# Editing a minibinder against a Lactococcus garvieae HEPN domain-containing protein

The target is a HEPN domain-containing protein from Lactococcus garvieae.

Target sequence: LNIEYSNVEKEFNDILYKYFESQKLQDLIERYLTVGQNQMRVSTALLVLTSAIESYIRYGNGKNPNLQKKLNLIICGAYNKENNVSKIIKDNRDWYIHAEESKERKKLSETDLLPYVIDLQNYLREYILKELGVKDIPEVNKLVRLL

Starting binder sequence: MTELERSQKNADELIKIIKDEQKEHPDTFDPNKYTEDNPFFKELKKKFPELSSDDIKIFIKLYTIIFY

This is the structural model for those sequences.
Amino acid sequence: LNIEYSNVEKEFNDILYKYFESQKLQDLIERYLTVGQNQMRVSTALLVLTSAIESYIRYGNGKNPNLQKKLNLIICGAYNKENNVSKIIKDNRDWYIHAEESKERKKLSETDLLPYVIDLQNYLREYILKELGVKDIPEVNKLVRLL
Amino acid sequence: MTELERSQKNADELIKIIKDEQKEHPDTFDPNKYTEDNPFFKELKKKFPELSSDDIKIFIKLYTIIFY
Repeated sequence: LNIEYSNVEKEFNDILYKYFESQKLQDLIERYLTVGQNQMRVSTALLVLTSAIESYIRYGNGKNPNLQKKLNLIICGAYNKENNVSKIIKDNRDWYIHAEESKERKKLSETDLLPYVIDLQNYLREYILKELGVKDIPEVNKLVRLL
Repeated sequence: MTELERSQKNADELIKIIKDEQKEHPDTFDPNKYTEDNPFFKELKKKFPELSSDDIKIFIKLYTIIFY
């Protein structure tokens, strides 16, 4: 191995320490990996990912922000940074859990939902890496343009 | 050799072994298949007897997140 491997070795030990310190982070990672490593319907993946995000993210005072705010944090870096991707993900999560008639106009087909779920996986991966303390996180290009 | 230095050496060696397996067998490298009956997993357990099966699985999972 070269000098780059030695640098990764030190960073990886710190990453392991952060992983073992937090059961919540362990649970988040497990759910993220489950989606990436199993065949499932796009709507099922959406529900697993949003449930994982809902379980993990709290305000610093322990209060529980709503799903929209949690998605804003994951996608745009702050609870109050509203964006199209967070809104569409939340509306479709609500439809697939509750089948609410008021949300039917906002429902996307599995095909149209797919790029949002792919992007959510990548946003969540980047967020997980930040939580693990990884320092040079390459961002993956997203399929859906943030507005 | 301290416990910290031993742990660092083990993590370093484990990462290398996982990278080599992925490079040599990309078609069959699947983090979900590294369970108790997998020959590669058995080799890891023999090489790192101080690590539990769960620890080894966790290392493979973290490798996947970081390097995939």

Every structure described here was modelled, and every effect on binding comes from calculation rather than experiment.

1. The first design carried Asn32→Asp in a binder loop, where the asparagine had rested against target Gln37 and hydrogen-bonded to its side chain and backbone. The edit was predicted to be neutral, and the starting binder remained the baseline. Aspartate, which lacks the amide's hydrogen-bond donor, kept no steady contact with the target. The original bonds had therefore probably contributed little.

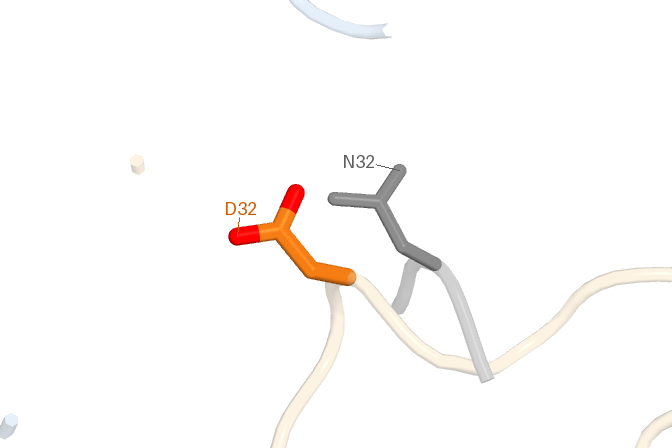
Asn32→Asp, with the old binder overlaid on the new pose, the old side chain gray and the new one orange; target residues, blue in the close-ups, are too distant to appear here. Only one of the repeated predictions is pictured each time, with dashes for its possible hydrogen bonds; the text counts only contacts that most of the models share.

2. Arg6→Lys altered a position in the binder's first helix that had no lasting contact with the target. Predicted binding was essentially unchanged, and the edit was set aside. Lysine also stayed clear of the target, so exchanging one positive side chain for another presumably left the interface undisturbed.

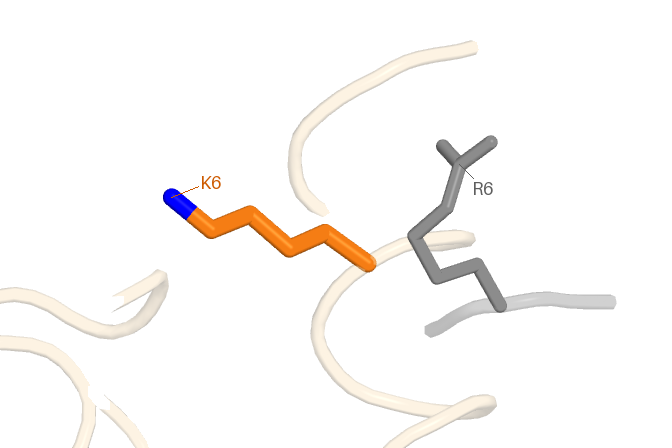
Arg6→Lys, with the old binder overlaid on the new pose and no target residue near enough to draw.

3. In the same helix, Gln8→His replaced a glutamine that lay against target Asn13. This design was expected neither to help nor to hurt, and the baseline stood. Histidine preserved the contact and added a hydrogen bond to Asn13. Such a bond may gain little when both partners must give up bonds to water to form it.

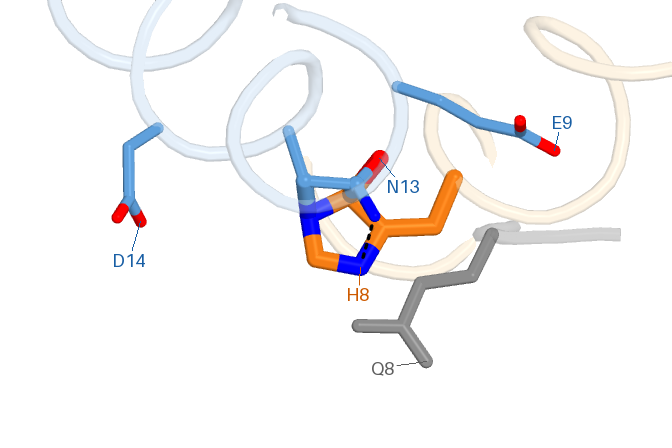
Gln8→His, shown with target Glu9, Asn13 and Asp14.

4. Leu62, in the binder's third helix, nestled among target Phe12, Leu16, Tyr19 and Leu132. With Leu62→Tyr, the binder was predicted to bind more weakly, and the edit was dropped. The complex could not be modelled reliably, so the new contacts were unknown. A rigid ring with a polar hydroxyl may have fitted poorly into a hydrophobic space that accommodated leucine.

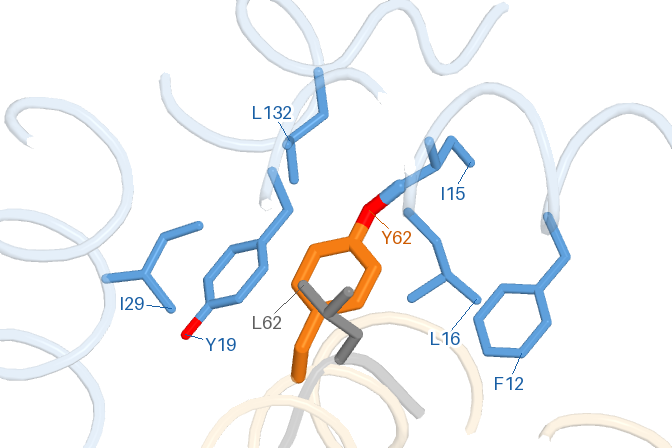
Leu62→Tyr, shown with target Phe12, Ile15, Leu16, Tyr19, Ile29 and Leu132.

5. Leu62→Ser put a small, polar side chain at that position, facing the same cluster around target Phe12 and Tyr19. The edit was predicted to be deleterious and was not kept. The binder's placement was again uncertain. Serine would probably have left much of the space empty while bringing a hydroxyl into nonpolar surroundings.

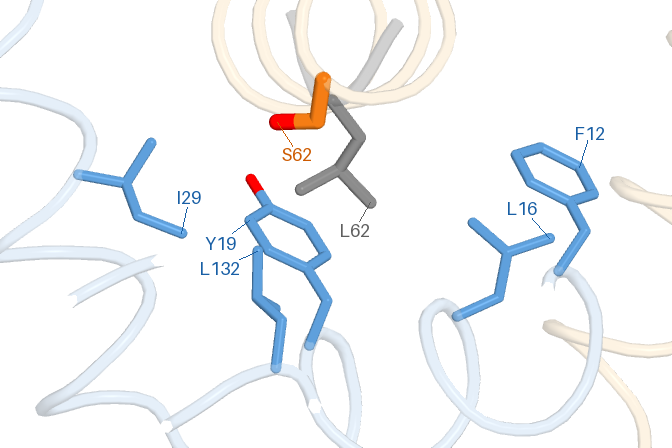
Leu62→Ser, shown with target Phe12, Leu16, Tyr19, Ile29 and Leu132.

6. Lys61→Leu changed the neighboring binder residue, which formed a salt bridge with target Glu30 and leaned against target Leu33. Weaker binding was predicted, so lysine stayed. No dependable arrangement of the two proteins emerged. Leucine could in principle have supplied the nonpolar contact with Leu33, but it had no charge to pair with Glu30, a plausible source of the loss.

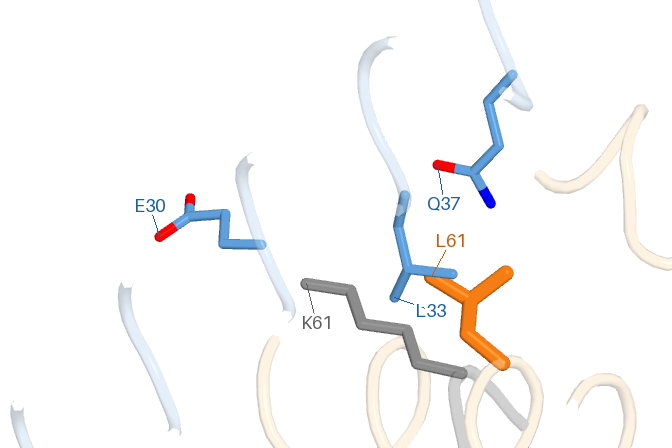
Lys61→Leu, shown with target Glu30, Leu33 and Gln37.

7. Farther along the third helix, Ile65→Tyr replaced a residue surrounded by target Ile29, Tyr32, Leu33, Ile128 and Leu129, with a backbone hydrogen bond to target Arg125. The edit was expected to hurt and was discarded. The model could not place this design with confidence. The hydrophobic pocket may have been too confined for a longer, flat side chain with a polar tip.

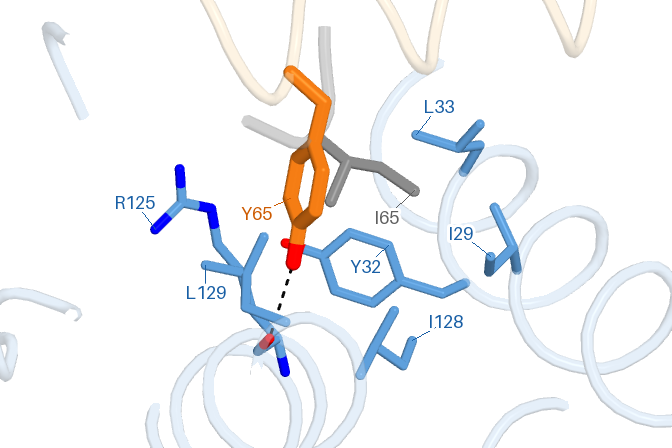
Ile65→Tyr, shown with target Ile29, Tyr32, Leu33, Arg125, Ile128 and Leu129.

8. Lys61→Tyr introduced an aromatic ring where the binder's lysine had met target Glu30 and Leu33. This design was predicted to bind more weakly than the baseline and went no further. Its binding mode was unresolved. Tyrosine can donate a hydrogen bond to a carboxylate, but like leucine it is uncharged, which again pointed to the salt bridge as the likely missing feature.

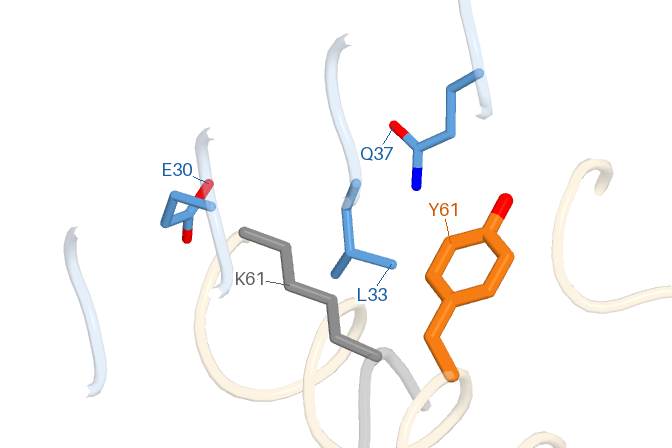
Lys61→Tyr, shown with target Glu30, Leu33 and Gln37.

9. Leu62→Lys placed a long, charged side chain on the binder where leucine had touched target Phe12, Leu16, Tyr19 and Leu132. The predicted effect was deleterious, and leucine was retained. No trustworthy model of the complex was obtained. Lysine's stem is nonpolar, but burying its charged end without an acidic partner would probably have been costly.

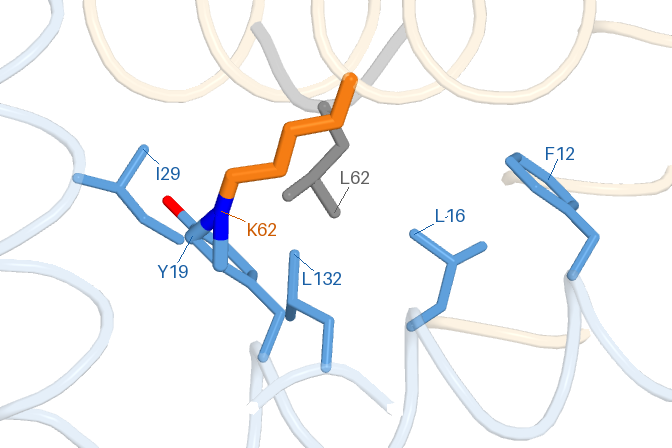
Leu62→Lys, shown with target Phe12, Leu16, Tyr19, Ile29 and Leu132.

10. Leu62→Ala trimmed the binder side chain in that hydrophobic cluster to a methyl group. It was expected to hurt binding, leaving the baseline unchanged. The docking was uncertain here too. Because alanine is nonpolar and favors helices, the result suggested that the site needed leucine's volume as well as its hydrophobic character.

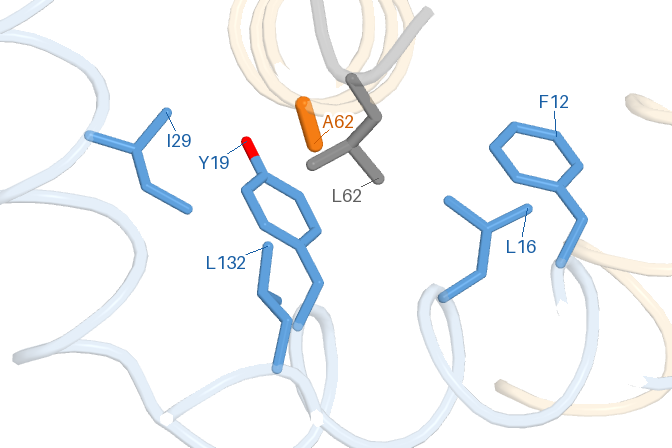
Leu62→Ala, shown with target Phe12, Leu16, Tyr19, Ile29 and Leu132.

11. Asn32→Tyr returned to the binder loop, where asparagine had hydrogen-bonded to target Gln37. The design was predicted to bind much more tightly and became the baseline. The tyrosine made no hydrogen bond to Gln37 but lay across target Leu33, Gly36 and Gln37. Elsewhere, binder Thr64 gained contact with target Leu33, and binder Ile66 with target Val134. Glycine has no side chain and leaves an open spot on a helix, so a flat ring could probably settle close and cover surface that asparagine had missed.

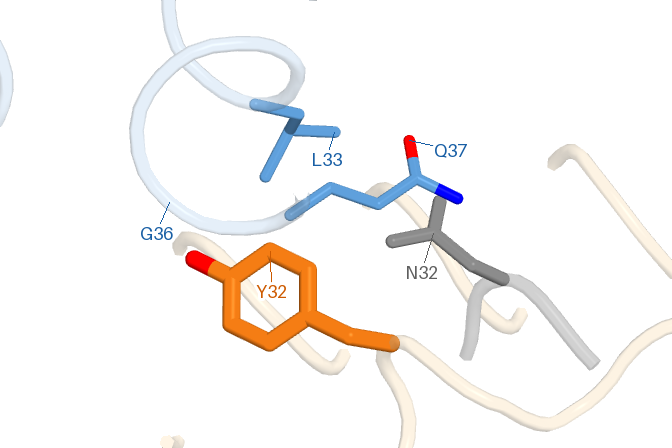
Asn32→Tyr, shown with target Leu33, Gly36 and Gln37.

12. Tyr32→Glu exchanged the binder's new ring, resting on target Leu33, Gly36 and Gln37, for an acidic side chain. The edit was predicted to be strongly deleterious, and tyrosine was kept. Glutamate only grazed Gly36 and Gln37 and did not reach Leu33, while binder Gln8 lost a contact it had in the baseline with target Leu16. Since aspartate had been no worse than asparagine here, the loss of the ring was a likelier cause than the charge itself.

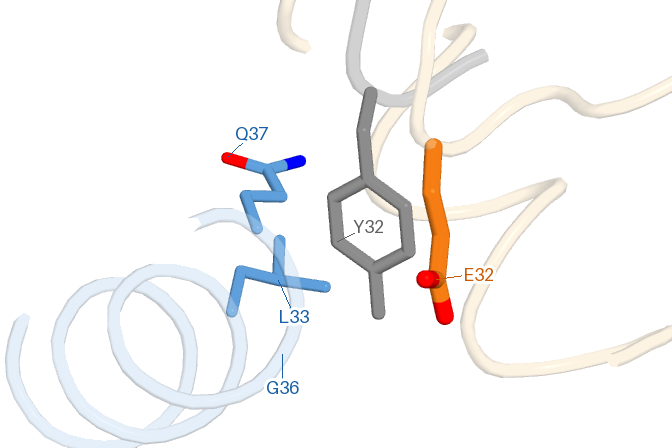
Tyr32→Glu, shown with target Leu33, Gly36 and Gln37.

13. Near the start of the binder's first helix, Leu4 sat against target Leu16, Tyr17 and Phe20 in the baseline. Leu4→Gln was expected to hurt considerably and was rejected. Glutamine merely brushed target Asn13. Binder Glu3 lost target Phe20, binder Ser7 lost target Leu16, and binder Gln8 lost a hydrogen bond to the backbone of target Asn13. New contacts from binder Leu62 to target Leu16 and from binder Ile66 to target Val8 did not compensate. The leucine appeared to have anchored this end of the helix to a hydrophobic patch that a polar amide could not hold.

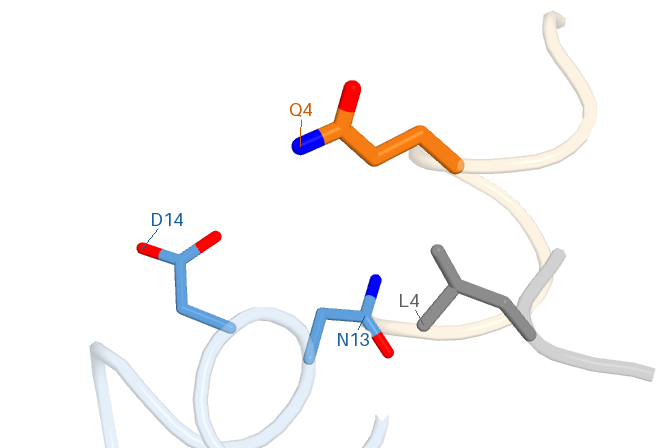
Leu4→Gln, with the old binder overlaid on the new pose, shown with target Asn13 and Asp14.

14. Leu62→Ala was tried again, now in the binder containing Tyr32, where the leucine touched target Phe12, Tyr19 and Leu132. Much weaker binding was predicted, and the baseline held. Once more the complex had no reliable geometry. The added loop contact seemingly could not make up for a cavity at the center of the interface.

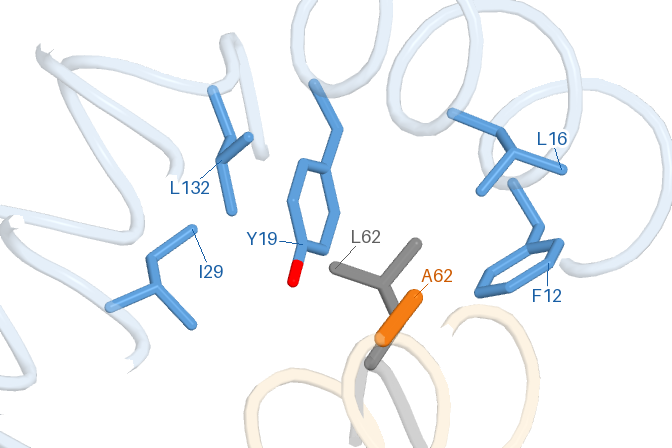
Leu62→Ala in the Tyr32 binder, shown with target Phe12, Leu16, Tyr19, Ile29 and Leu132.

15. Asp12→Val removed a negative charge from the binder's first helix, where it had touched the similarly charged target Glu9. The prediction was neutral, and the edit was not carried forward. Valine maintained the contact with Glu9 without the repulsion. That repulsion may have been weak, or its relief may have been offset by valine's modest tendency to form helices.

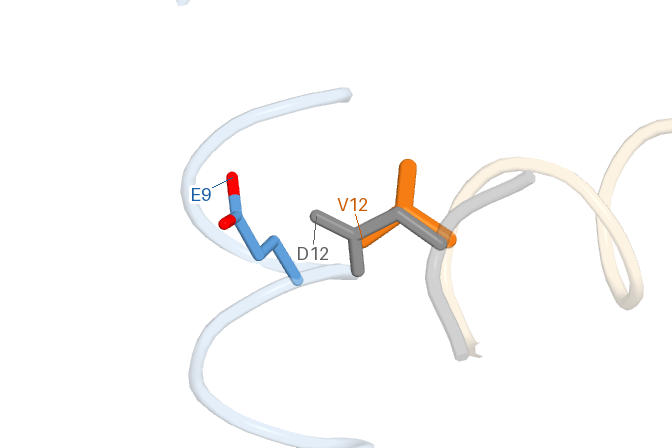
Asp12→Val, shown with target Glu9.

16. Ile65→Glu made an acidic residue of the binder isoleucine that contacted target Tyr32, Ile128 and Leu129 and hydrogen-bonded through its backbone to target Arg125. This design was predicted to bind far more weakly and was abandoned. Its position on the target could not be established. Even with Arg125 nearby, a carboxylate was probably too costly to bury. Together with the tyrosine result, this suggested a pocket that preferred a compact aliphatic side chain.

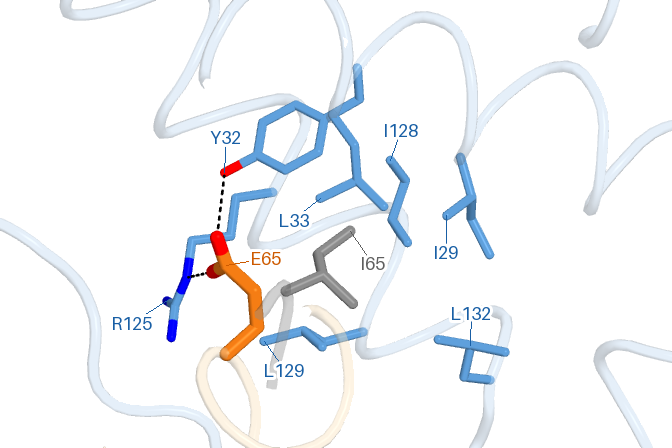
Ile65→Glu, shown with target Ile29, Tyr32, Leu33, Arg125, Ile128, Leu129 and Leu132.

17. Lys61→Pro altered the third-helix binder residue that still paired with target Glu30 and touched target Leu33. The edit was expected to hurt severely, so the baseline was retained. The model offered no credible bound structure. Like the earlier replacements, proline could not form the salt bridge. It also lacks a backbone amide hydrogen and may have distorted the helix carrying binder Leu62 and Ile65.

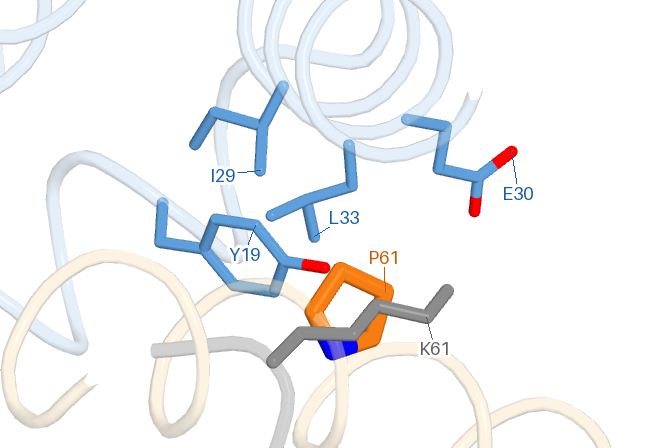
Lys61→Pro, shown with target Tyr19, Ile29, Glu30 and Leu33.

18. Glu3→Asp shortened an acidic side chain at the binder's N-terminal end, where it lay against target Phe20. The design was predicted to bind about as well as the baseline, and glutamate stayed. Aspartate kept the Phe20 contact, and binder Phe67 picked up a contact with target Ile3. With the charge preserved, side-chain length seemed to matter little.

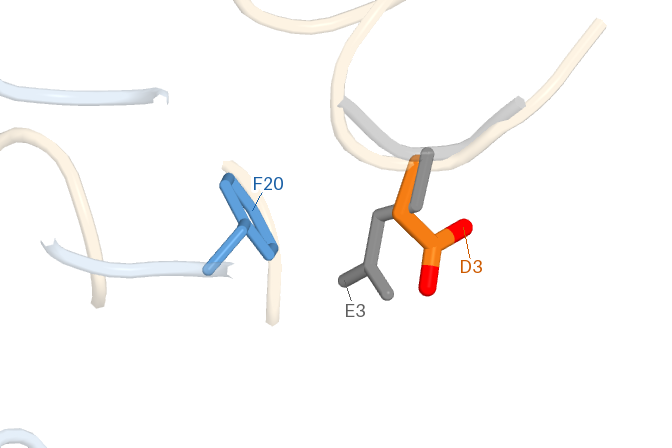
Glu3→Asp, shown with target Phe20.

19. Glu3→Gln gave the same binder residue beside target Phe20 an amide in place of its carboxylate. The edit was predicted to be beneficial, and this design became the baseline. Glutamine still touched Phe20. Binder Leu62 took up contact with target Ile15 as binder Ile66 lost it, and binder Asp12 no longer sat close to target Glu9. These shifts did not clearly explain the gain, especially as removing the Asp12 charge had been neutral. An uncharged side chain may simply have been easier to place against an aromatic ring than either glutamate or aspartate.

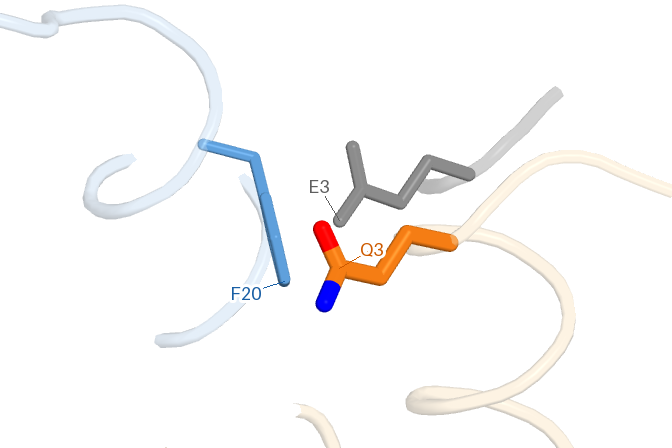
Glu3→Gln, shown with target Phe20.

The best design overall combined Asn32→Tyr and Glu3→Gln. It was predicted to bind much more tightly than the starting binder, with a confidently modelled interface.

Final binder sequence: MTQLERSQKNADELIKIIKDEQKEHPDTFDPYKYTEDNPFFKELKKKFPELSSDDIKIFIKLYTIIFY

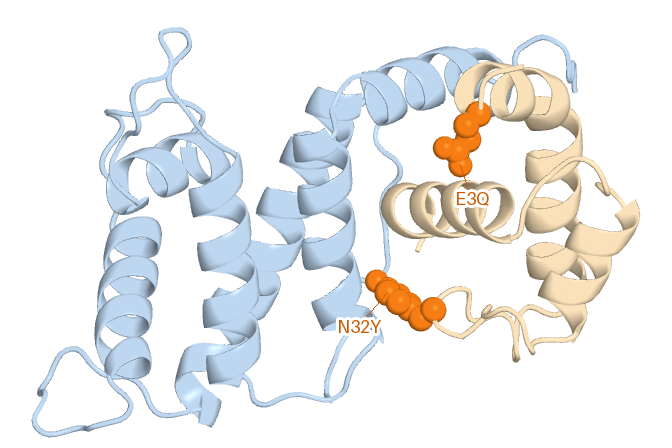
The final complex, with the target pale blue, the binder pale orange, and the side chains changed by Asn32→Tyr and Glu3→Gln as orange spheres.

Against this target, the predictions favored well-fitted aliphatic side chains on its hydrophobic helical surface. Binder position 62 called for leucine among target Phe12, Ile15, Tyr19 and Leu132, and position 65 for isoleucine against target Tyr32, Ile128 and Leu129. Leucine at binder position 4 covered target Leu16, Tyr17 and Phe20. Binder Ile15, Ile58, Phe59, Ile66 and Phe67 added further nonpolar contacts, although their importance was not tested.

Around that core, the predictions favored lysine at binder position 61 to pair with target Glu30, a tyrosine ring at position 32 over target Leu33, Gly36 and Gln37, and uncharged glutamine at position 3 beside target Phe20. The edits tried at binder positions 6, 8 and 12 made little predicted difference. The changes to avoid were polar or charged replacements for the aliphatic anchors, tyrosine at position 62 or 65, a small side chain at 62, loss of the ring at 32, and an uncharged residue at 61, whether leucine, tyrosine or helix-breaking proline.